# Side-chain replacements in a minibinder against a Nocardia WXG100 protein

A lone tryptophan sat near one end of a long, largely helical and hydrophobic site on the target, a WXG100 family type VII secretion target from Nocardia. The starting design, a 94-residue minibinder, laid two helices along this site. All structures and binding outcomes described here were computed, and none was measured.

Target sequence: MSDFGVNPEALRATQPRFVSASDRVKAAAADLRRVIEAEGTCWGTDKIGQSFAKDYVPGADDGLKGTDGLAKVLTNLGESVVIIADKVQAQDQSTADRVNQIRP

Starting binder sequence: MSRERRRRIARLFAELVEIVIEVVEESLEELPANLGNGNSRTEKEIAKFFKKHLKKILSYLIFITKMFIRMSTDEEEKKELKKKLKKLKKKKKK

Modelled complex:
Amino acid sequence: MSDFGVNPEALRATQPRFVSASDRVKAAAADLRRVIEAEGTCWGTDKIGQSFAKDYVPGADDGLKGTDGLAKVLTNLGESVVIIADKVQAQDQSTADRVNQIRP
Amino acid sequence: MSRERRRRIARLFAELVEIVIEVVEESLEELPANLGNGNSRTEKEIAKFFKKHLKKILSYLIFITKMFIRMSTDEEEKKELKKKLKKLKKKKKK
């Protein structure tokens, strides 16, 4: 392993953290979705309820879609970290080839 | 009237934002501290990669936080969320 720069094993080890982060986001979003579905249209159709729903109905839908997108980004980041670790490892092999010159 | 239920839903969104921010910050702490300080081209490419993904994550967090601000019925909670939103936007501009 090269000591100058990114350690590919340390970088690769971050993948499970991003996958775990994605899973935690999904779990929190699922809990929220379950509560929203259980409450239904709890705000009613009167003037006060309709004013609340004007912001909350689109906000709940968009918020859940936003968390789905975030979970995908976190998972994709984890996968990409491994790809980058592989590229870094290839660069370290090239550097190791140069160091072989010190074997006279 | 379903005031209690509206407050419950708004509270759950606030908790979701807090969980997501905490999880993202913890996950980013595990990245090597020297990624942006390296001199090689590969190190610079890796730093650009993480910066792009951090910006995507921050964009989603900003979006989610804005939704919570719109849903909040408590002015004190809304002020706290606006403070978090401002910090997130500052991090994204970096």

Each variant was made from the incumbent, the best design up to that point, and compared with it. All replacements were in the binder.

## Leu61Tyr

Leu61Tyr weakened predicted binding. Leu61, in the second helix, had packed against target Leu70, whereas tyrosine found no stable contact. Binder Leu28 and Leu31 also lost packing, suggesting that the larger, more polar ring disturbed the fit.

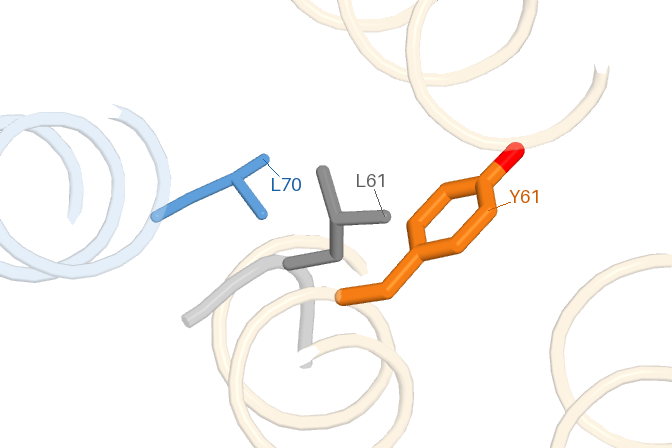
Leu61Tyr beside target Leu70, with the old side chain in gray, the new one in orange and the target in blue. Only one of the repeated predictions is pictured each time, with dashes for its possible hydrogen bonds; the description keeps to bonds found in a majority of the models.

## Ile46Thr

Predicted binding was essentially unchanged by Ile46Thr. Threonine kept this second-helix position against target Ile84, perhaps because it shares isoleucine's branched shape. The incumbent stayed.

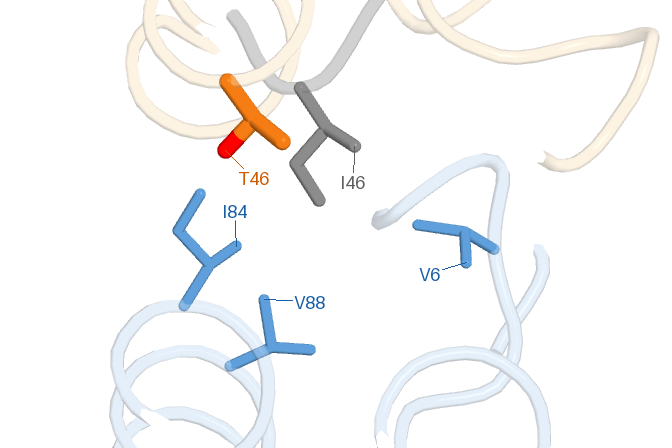
Ile46Thr with target Val6, Ile84 and Val88.

## Arg70Lys

Arg70Lys made no appreciable difference to predicted binding. The arginine, late in the second helix, had only grazed target Asp55, so little was given up when lysine made no lasting contact.

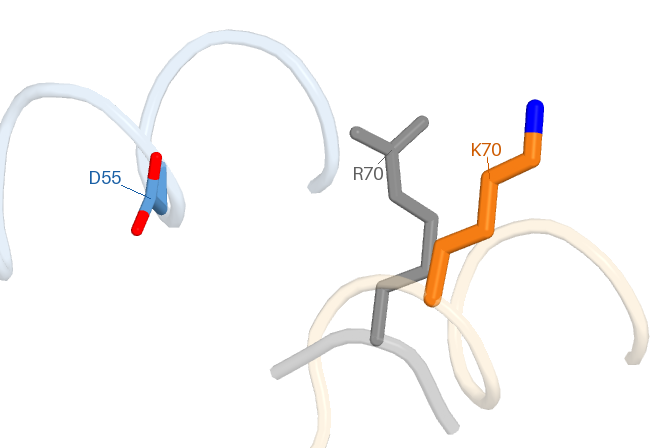
Arg70Lys with target Asp55.

## Ser27Arg

With Ser27Arg, the design was less likely to bind, by the model. Ser27, in the first helix, had rested against target Phe18, and the variant could not be placed reliably on the target. A long, charged side chain probably lacked room there.

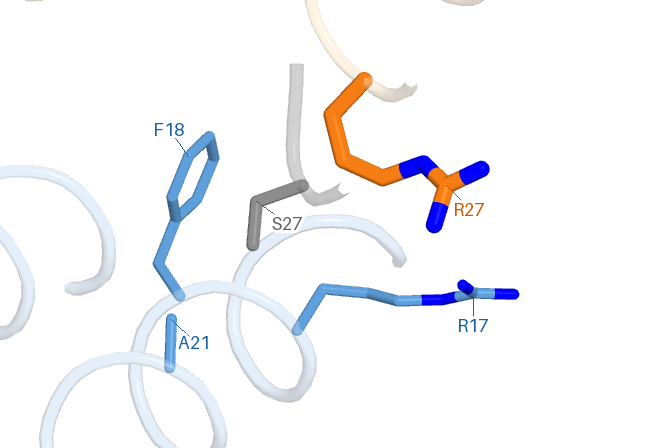
Ser27Arg overlaid on the earlier pose, with target Arg17, Phe18 and Ala21.

## Glu30Asp

Glu30Asp left predicted binding about level. The shorter acid preserved both the packing and the salt bridge from the first helix to target Arg17, so either length appeared adequate.

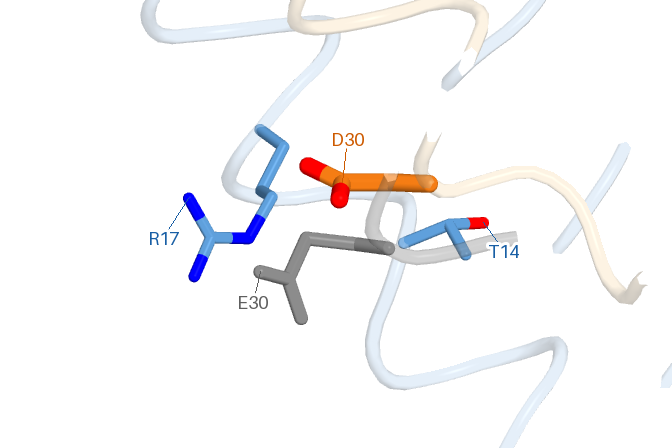
Glu30Asp with target Thr14 and Arg17.

## Arg8Lys and Ile57Tyr

Together, Arg8Lys and Ile57Tyr gave weaker predicted binding, and the pose became uncertain. Arg8, in the first helix, had merely brushed target Val35, while Ile57, in the second, had packed against target Leu70 and Val73. Crowding by tyrosine was plausible, but the replacements were not tested separately.

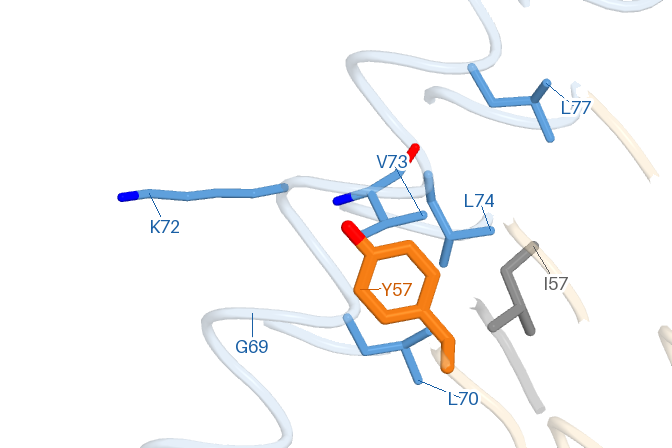
Ile57Tyr overlaid on the earlier pose, with target residues including Leu70 and Val73.

## Glu43Leu and Phe63Asn

The model judged the variant carrying Glu43Leu and Phe63Asn less likely to bind, and found no dependable pose. In the second helix, Glu43 had hydrogen-bonded to the backbone of target Gly5, and Phe63 had covered target Asp62 and Gly66. Leucine's side chain cannot form that bond and asparagine offers less packing surface, so either could have contributed.

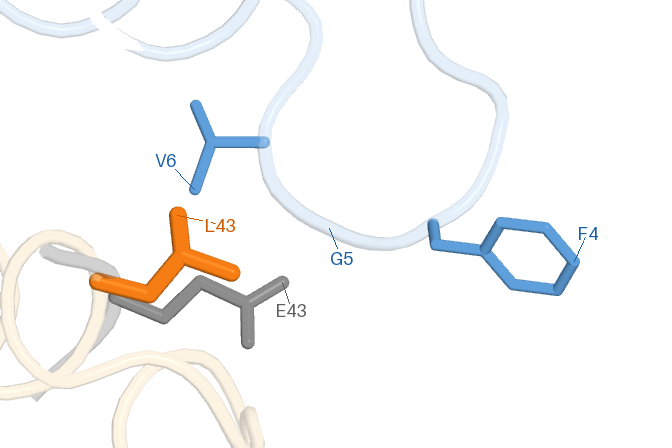
Glu43Leu overlaid on the earlier pose, with target Phe4, Gly5 and Val6.

## Arg8Glu and Met71Leu

Predicted binding weakened when Arg8Glu was combined with Met71Leu. Glu8 packed against target Val35, while Leu71, late in the second helix, kept methionine's contact with target Tyr56 but not Gly59. Binder Ile9, Leu12 and Phe13 each lost packing too. Neither replacement could be singled out.

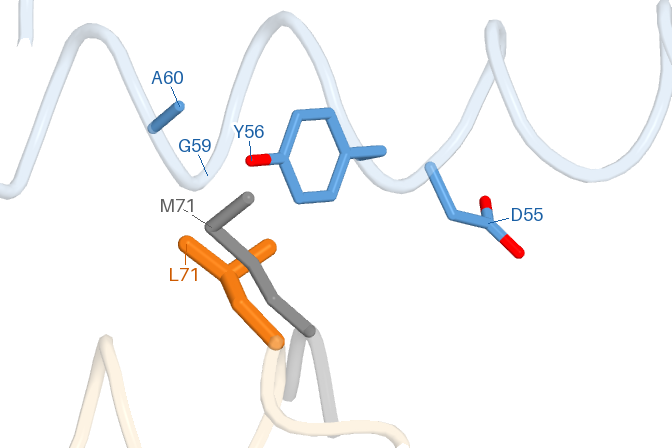
Met71Leu with target Asp55, Tyr56, Gly59 and Ala60.

## Arg8Ala

Arg8Ala alone had little effect on predicted binding. Alanine gave up the marginal contact with target Val35, suggesting that the arginine had contributed little. The starting design remained the incumbent.

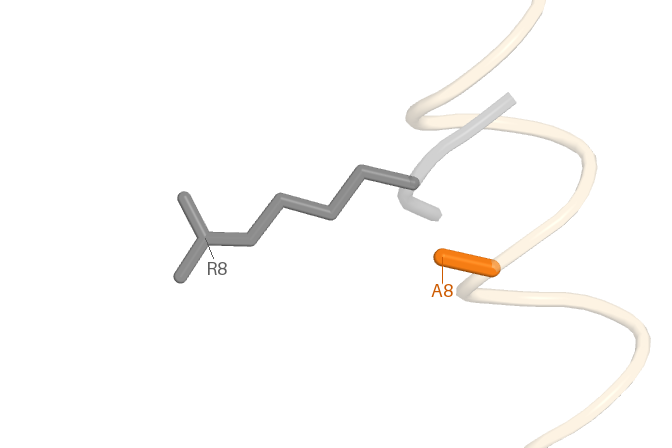
Arg8Ala with the old binder overlaid on the new pose and no target residue close enough to draw.

## Leu16Phe

Leu16Phe made predicted binding much stronger. Leu16, midway along the first helix, had packed against target Ala28 and Thr67; phenylalanine kept these and also reached Ala29 and Leu32. The small alanines probably left a hollow that the ring filled better.

Neighboring contacts shifted as well. Binder Phe68 gained target Leu32 and Gly63, binder Val24 replaced Val20 against target Leu70, and binder Leu12 lost its packing on target Leu32 and Val35. This variant became the incumbent.

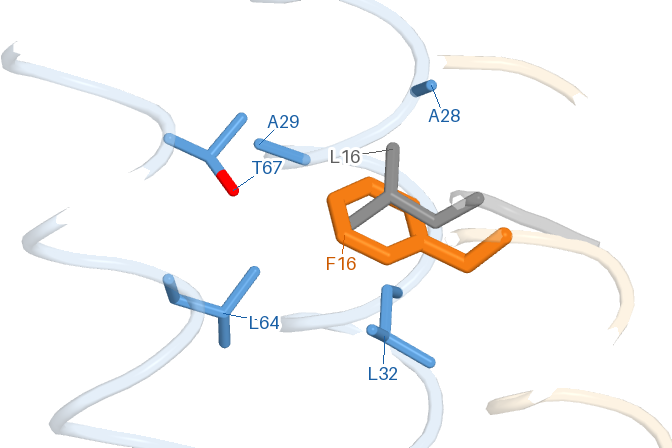
Leu16Phe with target Ala28, Ala29, Leu32, Leu64 and Thr67.

## Leu12Ile

Predicted binding strengthened further with Leu12Ile. One turn from binder Phe16, the leucine had been only just touching target Val35, and isoleucine packed against it. Branching nearer the backbone may have suited the shifted interface. The replacement was carried forward.

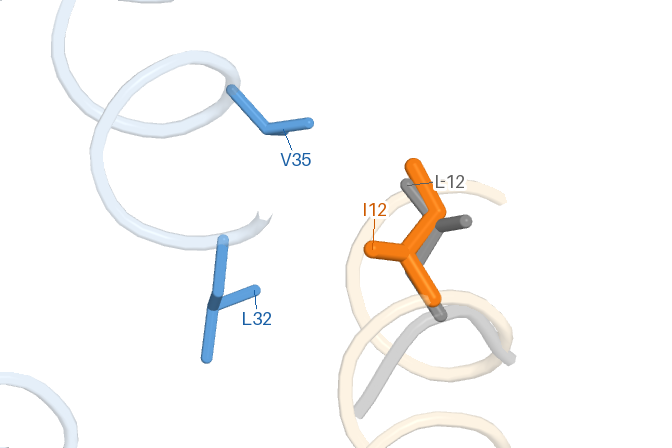
Leu12Ile with target Leu32 and Val35.

## Glu43Asp

By the model, Glu43Asp was about as likely to bind as the incumbent. Glu43 by then only skimmed target Phe4 and Gly5, which probably explained why the shorter acid could lose contact at little cost.

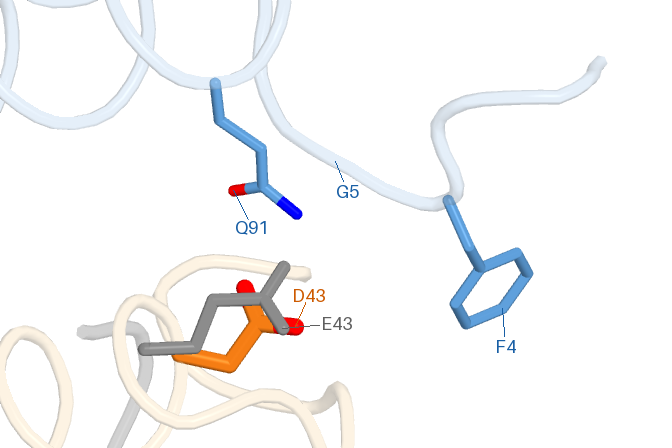
Glu43Asp with target Phe4, Gly5 and Gln91.

## Met71Leu

On its own, Met71Leu left predicted binding much as it was, and was not retained. Leucine matched methionine's packing against target Tyr56, Gly59 and Ala60. Because the incumbent had changed, this did not settle its role in the earlier pairing with Arg8Glu.

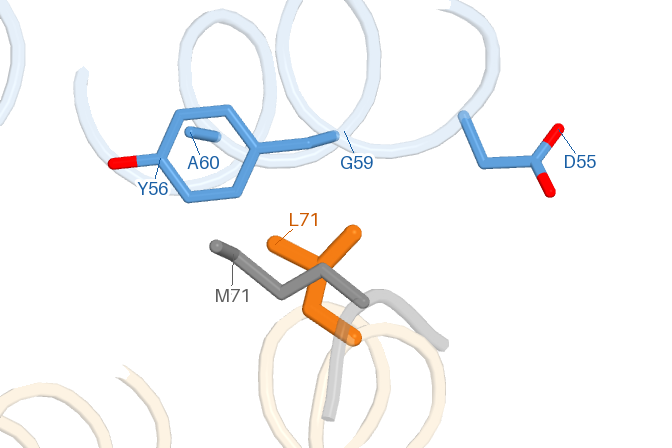
Met71Leu with target Asp55, Tyr56, Gly59 and Ala60.

## Ile57Ala

Predicted binding was far weaker with Ile57Ala. Alanine scarcely reached target Leu70 and Val73, against which isoleucine had packed, and binder Phe50, Ile64 and Met67 each lost a contact. Ile57 therefore appeared to anchor the second helix. The earlier tyrosine variant, although it carried another replacement, was also consistent with a need for a medium-sized aliphatic side chain.

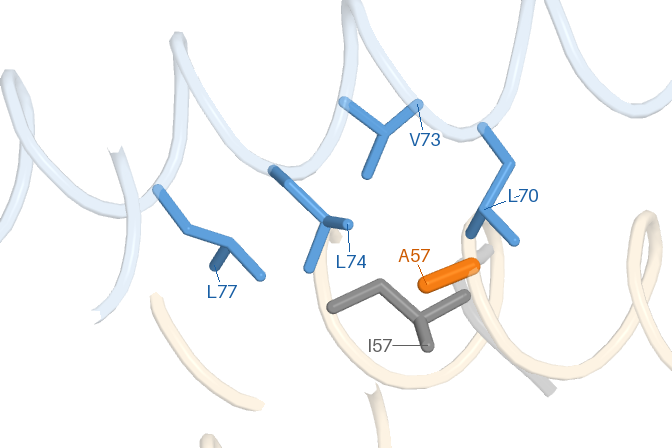
Ile57Ala with target Leu70, Val73, Leu74 and Leu77.

## Ile9Leu

Ile9Leu produced no clear change in predicted binding. Leucine kept this first-helix position against target Glu39 and Phe52 but lost Tyr56, a contact that seemed dispensable here.

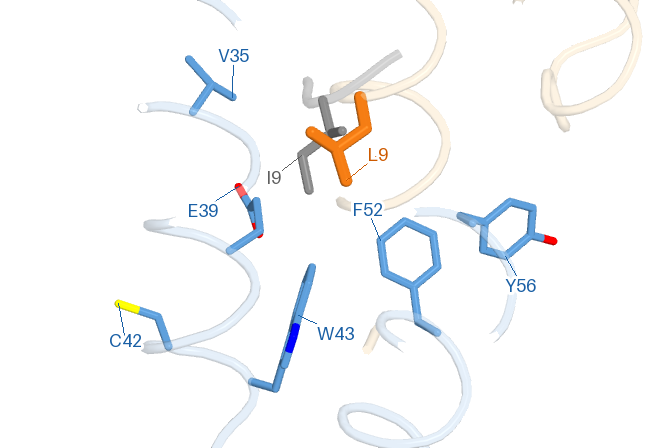
Ile9Leu with target residues including Glu39, Phe52 and Tyr56.

## Arg5Thr and Asn34Gln

Arg5Thr with Asn34Gln made the design more likely to bind, by the model. At one end of the first helix, threonine gave up arginine's salt bridge to target Glu39 and its packing on Cys42. At the other, Asn34 had lightly touched target Gly5, whereas the longer glutamine packed against target Ala10 and Leu11. Binder His53 also gained a hydrogen bond to target Ser80. The new contacts may have outweighed the losses, but neither replacement was isolated. Both entered the incumbent.

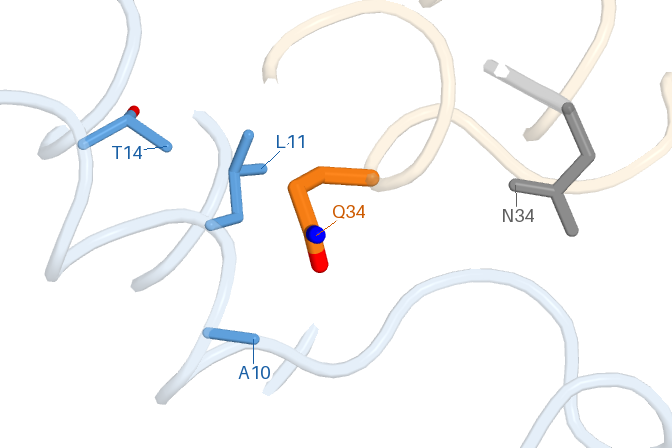
Asn34Gln with the old binder overlaid on the new pose, beside target Ala10, Leu11 and Thr14.

## Leu28Val

Predicted binding held steady with Leu28Val. The smaller side chain still packed from the first helix onto target Phe18, which apparently sufficed. The incumbent was kept.

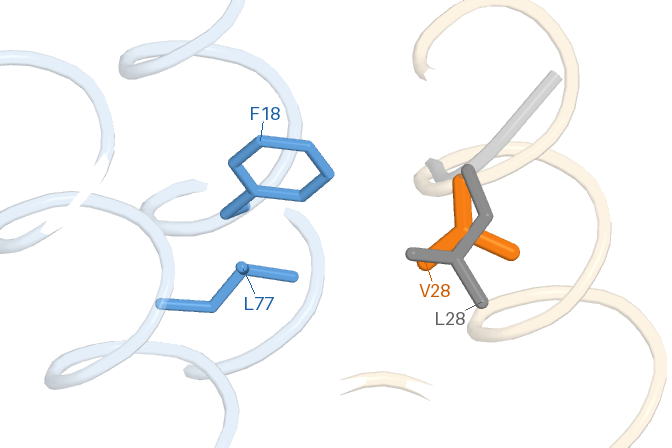
Leu28Val with target Phe18 and Leu77.

## Ser27Thr

Ser27Thr led to weaker predicted binding. Threonine kept target Phe18 and added Ala21, but binder Leu28 lost Phe18, and the hydrogen bonds from binder Glu26 to target Arg17 and binder His53 to target Ser80 disappeared. Together with the arginine result, this suggested a space too tight for even an extra methyl group.

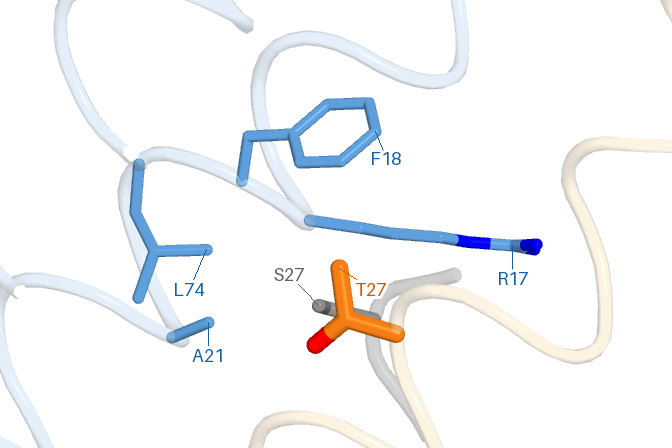
Ser27Thr with target Arg17, Phe18, Ala21 and Leu74.

## Ser2Asn

Ser2Asn was neutral for predicted binding and was not adopted. Neither side chain held a contact with the target from this position in the N-terminal loop.

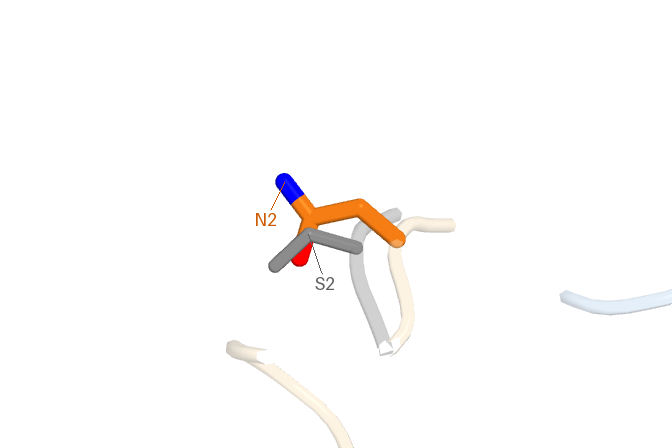
Ser2Asn, with no target residue close enough to draw.

## The final design

The best design carried Arg5Thr, Leu12Ile, Leu16Phe and Asn34Gln. Its predicted binding was much stronger than that of the starting design, and its interface was modelled with confidence.

Final binder sequence: MSRETRRRIARIFAEFVEIVIEVVEESLEELPAQLGNGNSRTEKEIAKFFKKHLKKILSYLIFITKMFIRMSTDEEEKKELKKKLKKLKKKKKK

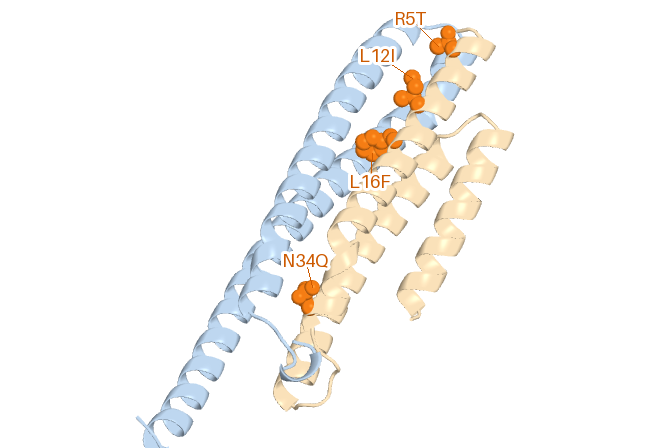
The final complex, with the target in pale blue, the binder in pale orange and side chains differing from the start as orange spheres.

## What the target wants from a binder

The predictions favored closely fitted hydrophobic packing from both helices. The clearest preferences were an aromatic ring at binder position 16, against target Ala28, Ala29, Leu32 and Thr67, and isoleucine at position 57, against target Leu70 and Val73. Isoleucine was preferred at position 12 beside target Val35, leucine at 61 beside target Leu70, and a small serine at 27 against target Phe18. Thr5 and Gln34 were favored as a pair. Binder Phe13, Phe49, Phe50, Tyr60 and Ile64 also lined the interface, but were never varied.

Binder positions 9, 28, 46 and 71 accepted conservative replacements that kept most of their packing, position 30 accepted either acid, and peripheral positions 2, 8, 43 and 70 each tolerated a single change. The predictions argued against enlarging Ser27, trimming Ile57 to alanine or placing tyrosine at 61. Extra bulk appeared useful only where the target left room for it.